# Mutating a minibinder against ribosomal protein S20

The starting design is an 89-residue helical minibinder modelled against ribosomal protein S20 from a marine sediment metagenome.

Target sequence: MARRRRTIFFPPKSPRLARAISITSPEQFRKSISRVRKLKGISSTTKKRALVLAKNRAAAQLKRKTLSTGERRQFTAITKIKIPKL

Starting binder sequence: MSLEENVKDAGVILFKNAILVAEMRAEEDPSRADEYKAQKKRLKRLKKRVYSLSASELLRIVRRRAEEAEGEEAELYRHILSELEDVLQ

Modelled complex:
Amino acid sequence: MARRRRTIFFPPKSPRLARAISITSPEQFRKSISRVRKLKGISSTTKKRALVLAKNRAAAQLKRKTLSTGERRQFTAITKIKIPKL
Amino acid sequence: MSLEENVKDAGVILFKNAILVAEMRAEEDPSRADEYKAQKKRLKRLKKRVYSLSASELLRIVRRRAEEAEGEEAELYRHILSELEDVLQ
């Protein structure tokens, strides 16, 4: 079965959040925090949960057997990025 | 370190995420809040058992729930199953 990285765990009723968040690199995750902070009409709680979901996805990736050293370094860095008050 | 441990560790993380999703869905759709609370409870109960199960038993339970649950809940378990299978490979 092909590896799946789709985001059915992001809020299914908020495509704005899904589009704003990326875990492809620590830099992209930091940019995601900035983009999410700027979204209007979404509660602080929902914004925080969406970013926590993404961090947890990165943490789950670290459990894969076949992860490269570079990938491991990048996901580890993402798990250490603190989510600020939104 | 072992494949067994990695599957169980991933399972706990994925169940935490599924619980978050259920909470967010309850906020987005209060008319179904009792449904989402029940889904969350089922996830919490399984999460508590993860390390008392073998990886094989855990996968079997998740697969069964993905087949038996309805709608959005089935989708959560299908996603968890897919991610756990990726840990194995």

All structures and binding changes here come from computation, not experiment.

The binder's helix 1 lies along a target helix. Its Ile13, Asn17, Leu20, Val21 and Met24 cover the middle, flanked by polar contacts with target Lys63 and Arg49. Helix 4 adds contacts with target Phe9 and Arg57. Each variant is made from and compared with the reference, the best design so far.

## L20A + R25H + E27L

Binder Leu20 rests on target Arg49, Val52 and Leu53, while binder Arg25 grazes target Ile8. Binder Glu27 hydrogen-bonds to target Thr46 and pairs with Arg49. What happens when all three change?

Result: The variant is predicted to impair binding severely, and no reliable pose emerges. Lost packing and lost charge pairing may both contribute.

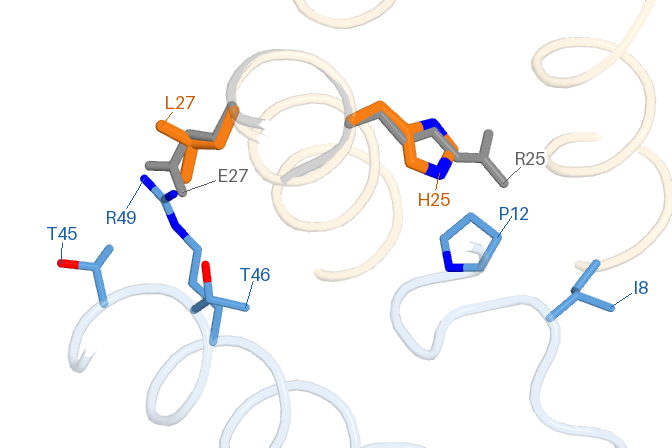
E27L and R25H laid onto the reference pose near target Ile8, Thr46 and Arg49, with old side chains gray, new ones orange and target residues blue. Throughout, dashed lines are the polar contacts of just the one model drawn; some don't hold up in repeat predictions, and the text doesn't count them.

## E23W + I80V + E83W

Binder Glu23 and Glu83 form salt bridges with target Arg49 and Arg57, respectively, and binder Ile80 brushes target Phe9. How do two tryptophans and a valine fare?

Result: They are expected to hurt. Trp23 lies against target Arg49, Trp83 meets target Ala60 and Gln61, and Val80 grazes target Ile8. The new contacts may not repay the two lost salt bridges, even though binder Asp86 gains one with target Arg4.

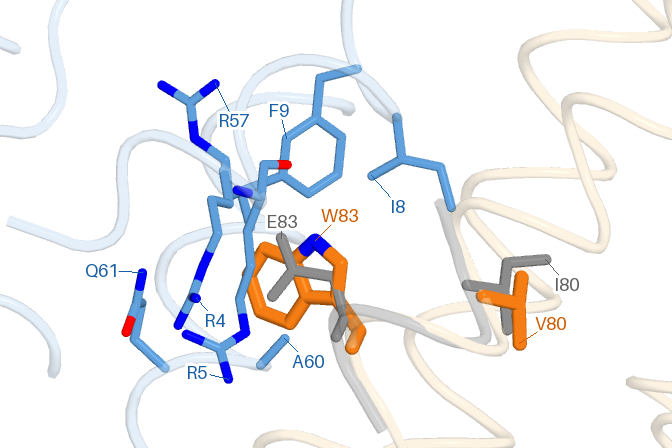
E83W and I80V near target Ile8, Phe9, Arg57, Ala60 and Gln61.

## D86E

Binder Asp86, on helix 4, only just reaches target Arg4 and Arg64. What does a longer acid do?

Result: It is predicted to improve binding, and D86E joins the reference. Glu86 lightly touches target Arg5 and Arg64, and binder Val87 now leans on target Lys63. Extra reach may suit this basic region, though such faint contacts explain little.

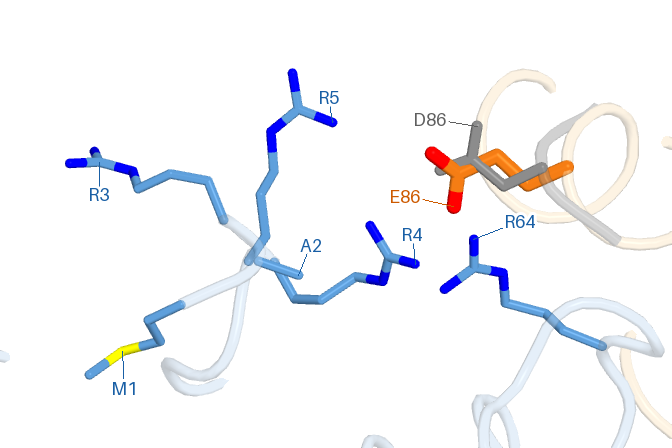
D86E near target Arg4, Arg5 and Arg64.

## I13W + E28D + V87I

Binder Ile13 sits against target Asn56, Ala59 and Ala60. Binder Glu28 and Val87 contact target Lys13 and Lys63, respectively. What follows from enlarging both nonpolar residues and shortening the acid?

Result: The combination is expected to hurt badly, leaving no dependable pose. Tryptophan may be too bulky where the helices meet, but its effect is not isolated.

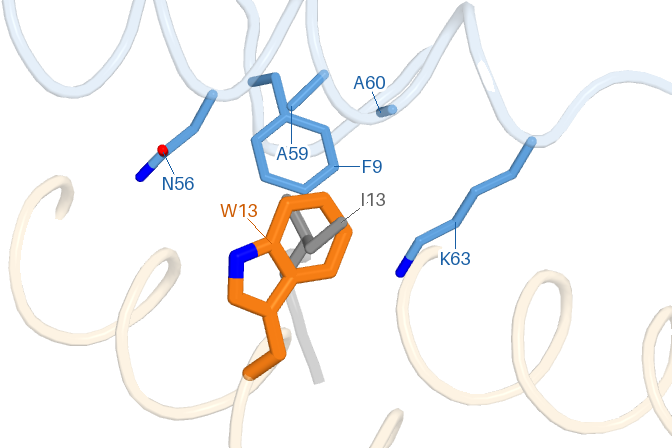
I13W near target Asn56, Ala59 and Ala60.

## N6E

Early in helix 1, binder Asn6 lies against target Lys63 and hydrogen-bonds to its backbone. How does glutamate compare?

Result: This mutation alone is predicted to impair binding greatly, and the binder cannot be placed with confidence. Unlike asparagine, glutamate cannot donate a side-chain hydrogen bond, so it may sit poorly beside a backbone carbonyl.

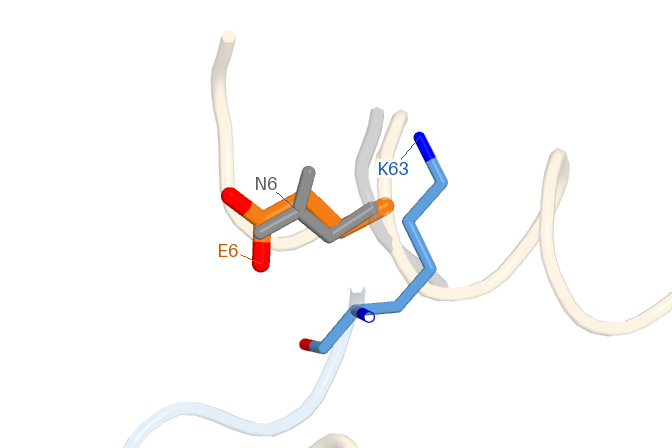
N6E beside target Lys63.

## I13A

What if binder Ile13, which covers target Asn56, Ala59 and Ala60, is trimmed to alanine?

Result: Trimming it is expected to hurt greatly, and no convincing complex forms. The target's small alanines probably need a larger nonpolar partner to fill the space between the helices.

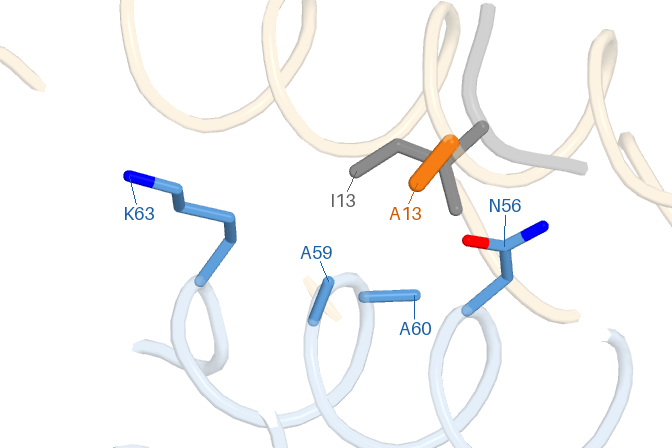
I13A facing target Asn56, Ala59 and Ala60.

## I13A + M24G + L76Y

Binder Met24 contacts target Arg49, Ala50 and Leu53, and binder Leu76 now touches target Phe10. What if both change along with binder Ile13, the partner of target Asn56, Ala59 and Ala60?

Result: Binding is predicted to be severely impaired, with no trustworthy pose. I13A could suffice to explain this, although glycine may also remove packing and loosen helix 1.

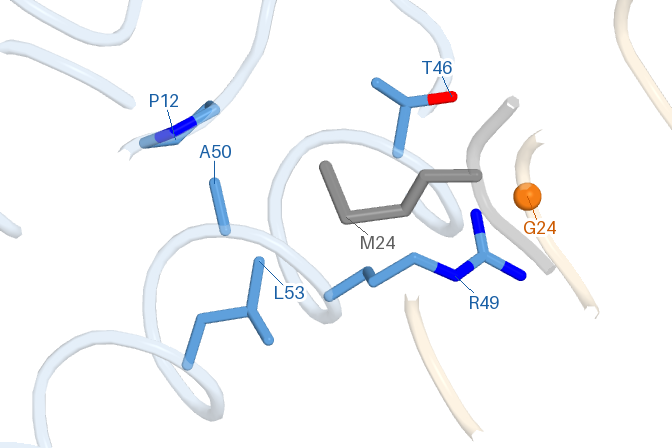
M24G near target Arg49, Ala50 and Leu53.

## I13Q + A18S + E86V

Binder Ile13 occupies the patch around target Ala59, binder Ala18 skims target Phe9, and binder Glu86 grazes target Arg5 and Arg64. What if the first two turn polar and the third nonpolar?

Result: These mutations are expected to hurt sharply, and the pose becomes uncertain. Burying glutamine against the target's alanines is one plausible cost.

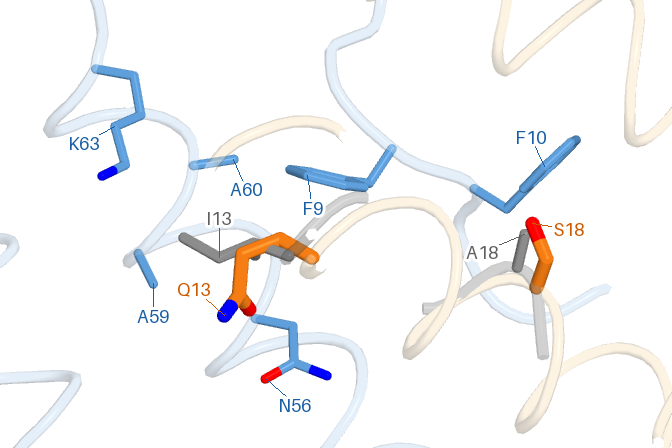
I13Q and A18S near target Phe9, Asn56, Ala59 and Ala60.

## D9L + N17T

Binder Asp9 forms a salt bridge with target Lys63. Binder Asn17 touches target Phe9 and hydrogen-bonds to target Asn56 and the Leu53 backbone. How do leucine and threonine serve here?

Result: The pair is predicted to impair binding heavily and yields no reliable pose. Leucine removes the charge, and threonine may be too short to reproduce the amide's bonds.

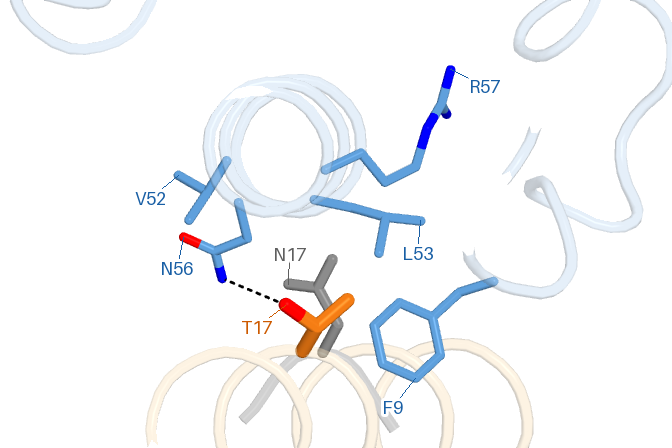
N17T near target Phe9, Leu53 and Asn56.

## M1Q + D9Q

Binder Met1, at the chain's tip, hardly touches target Lys63, the salt-bridge partner of binder Asp9. What does glutamine do at both positions?

Result: The pair is expected to help, and both mutations enter the reference. Gln9 rests on target Lys63 and hydrogen-bonds to it, while Gln1 makes a backbone hydrogen bond with target Lys65. Together these may outweigh the lost salt bridge.

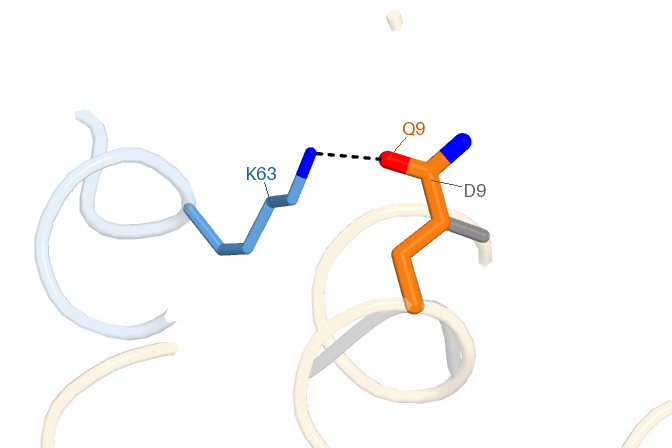
D9Q beside target Lys63.

## E23R + V87I

Binder Glu23 pairs with target Arg49, and binder Val87 leans on target Lys63. What comes of reversing the charge and enlarging the valine?

Result: Predicted binding is about unchanged, so the reference stays. Arg23 lies against target Arg49 despite their like charges, and Ile87 reaches target Lys63 and Arg64. Binder Met24 and Glu27 lose contacts with target Ala50 and Thr46, respectively. Gains and losses may cancel.

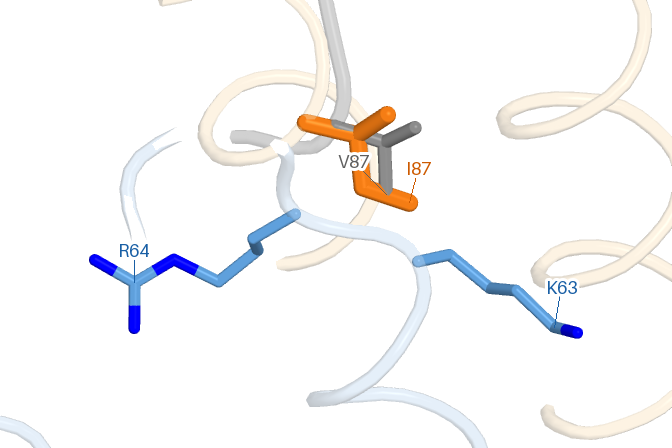
V87I near target Lys63 and Arg64.

## Q9N + E27D

Binder Gln9 hydrogen-bonds to target Lys63, while binder Glu27 links target Thr46 and Arg49. What if each is one carbon shorter?

Result: Shortening both is expected to hurt greatly. Asn9 still touches target Lys63 and Asp27 still pairs with target Arg49, but the hydrogen bonds to target Lys63, Thr46 and Lys65 disappear. Reach appears to matter at one or both positions.

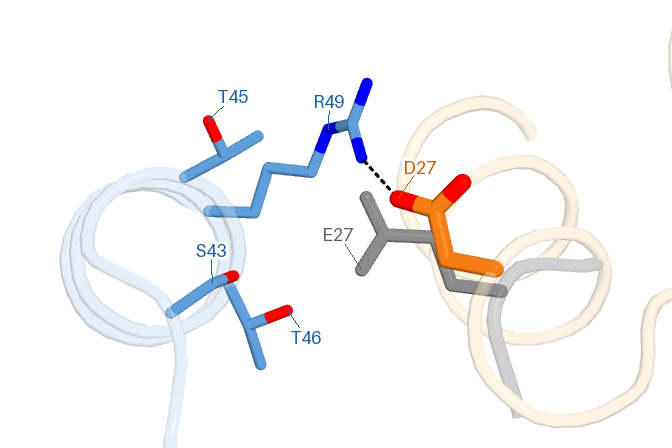
E27D near target Ser43, Thr46 and Arg49.

## L20F

Binder Leu20 nestles among target Arg49, Val52 and Leu53. How does an aromatic ring compare?

Result: Phenylalanine is predicted to impair binding severely. Of those partners it keeps only target Val52, and farther away binder Gln1 and Asn6 lose their bonds to target Lys65 and Lys63. The rigid ring probably disturbs how helix 1 sits.

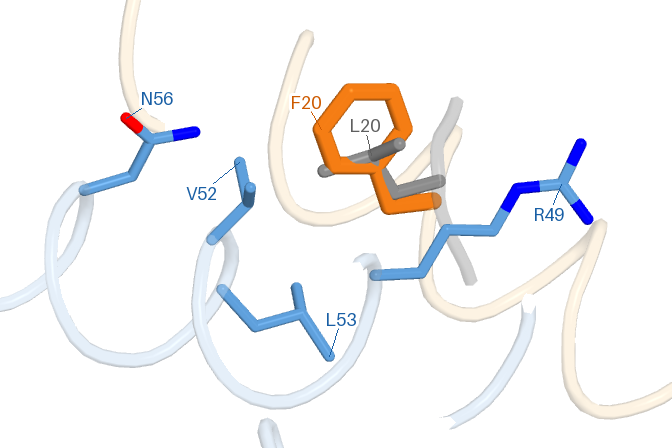
L20F near target Arg49, Val52 and Leu53.

## K41R

Binder Lys41, on helix 2, has no lasting contact with the target. What does arginine do there?

Result: Binding is expected to stay much the same, and the mutation is not kept. Arg41 also makes no stable contact, which likely explains the indifference.

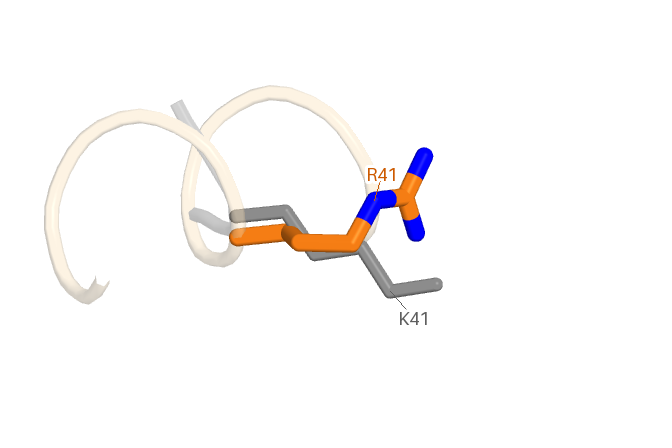
K41R, with no target residue close enough to show.

## N17F + H79R

Binder Asn17 hydrogen-bonds to target Asn56 and the Leu53 backbone, and binder His79 lies against target Phe9. What happens with phenylalanine and arginine in their places?

Result: The variant is predicted to impair binding greatly, with no credible pose. Phenylalanine cannot supply those hydrogen bonds and may crowd the interface, though Arg79 could also be unwelcome near so basic a target.

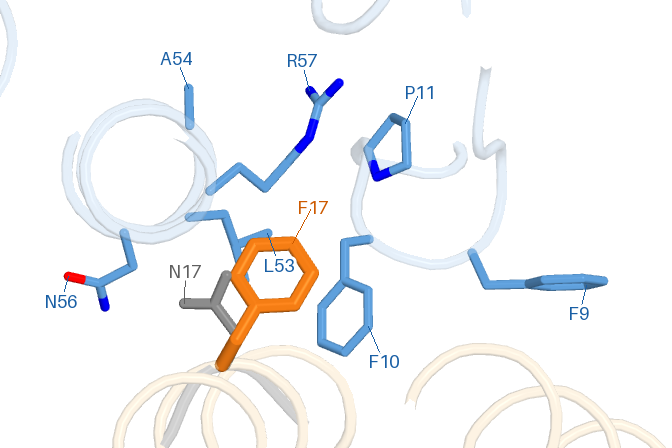
N17F laid onto the reference pose near target Phe9, Leu53 and Asn56.

## I80R

Binder Ile80, on helix 4, makes no persistent target contact in the reference. What if it becomes arginine?

Result: This is expected to hurt badly. Arg80 only grazes target Phe10 and Ala60, while binder Gln1, Met24 and Glu83 lose contacts with target Lys65, Leu53 and Gln61, respectively. A long, charged side chain may disrupt the helix packing that supports the interface.

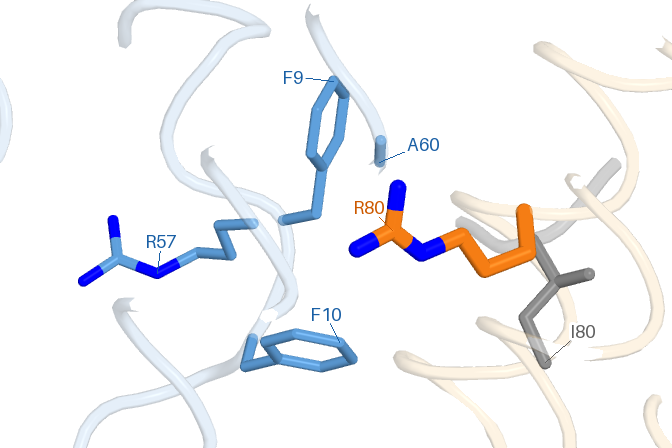
I80R near target Phe9, Phe10, Arg57 and Ala60.

## A10H + E28A + E86D

Binder Ala10 contacts target Lys63. Binder Glu28 skims target Lys13, and binder Glu86 brushes target Gln61 and Arg64. What follows when the first grows and the others shrink?

Result: The trio is predicted to improve binding and becomes the reference. The pose shifts: His10 meets target Ala60 and Lys63, Asp86 forms a salt bridge with target Arg5, and Ala28 has no stable partner. Binder Asn17, Met24 and Arg25 gain contacts with target Phe9, Pro11 and Pro12, respectively, while binder Gln1 and Asn6 lose their hydrogen bonds to the target. Closer engagement of the target's loop may explain the gain. Since D86E was favored earlier, the better acid here may depend on the pose.

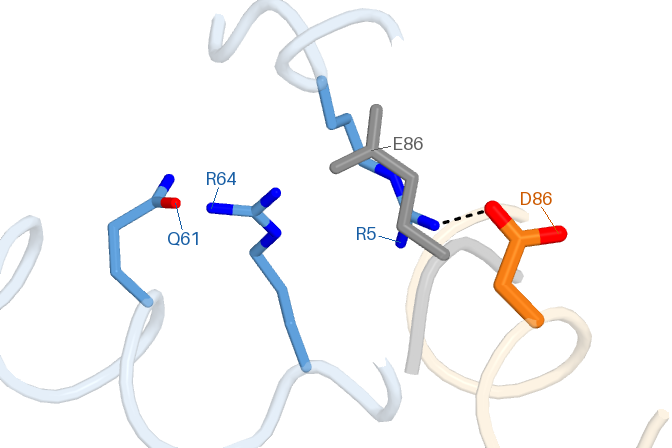
E86D near target Arg5, Gln61 and Arg64.

## The resulting design

The best design overall carries M1Q + D9Q + A10H + E28A, with position 86 back at aspartate. Its interface is modelled confidently, and it is predicted to bind far better than the start.

Final binder sequence: QSLEENVKQHGVILFKNAILVAEMRAEADPSRADEYKAQKKRLKRLKKRVYSLSASELLRIVRRRAEEAEGEEAELYRHILSELEDVLQ

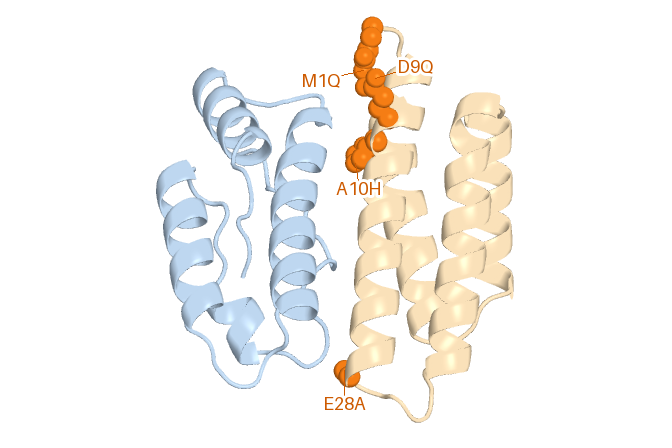
The final complex, with the target pale blue, the binder pale orange and side chains that differ from the start as orange spheres.

## What this target wants from a binder

The predictions favor a helix with medium-sized aliphatic side chains at its center: binder Ile13 against target Ala59 and Ala60, and binder Leu20 against target Val52 and Leu53, supported by binder Val21 and Met24. Alanine at 13 and phenylalanine at 20 are each expected to hurt greatly.

Around this core, they favor polar groups with enough reach: binder Asn17 for target Asn56 and the Leu53 backbone, binder Gln9 for target Lys63, and binder Glu27 for target Thr46 and Arg49. That evidence comes from combined mutations, as does the case for binder His10. On helix 4, the favored design sets His79 against the loop around target Phe9, and acids at 83 and 86 against target Arg5.

The predictions also argue against glutamate at binder position 6 and arginine at 80. The latter shows that even a residue with little direct target contact can matter to modelled binding.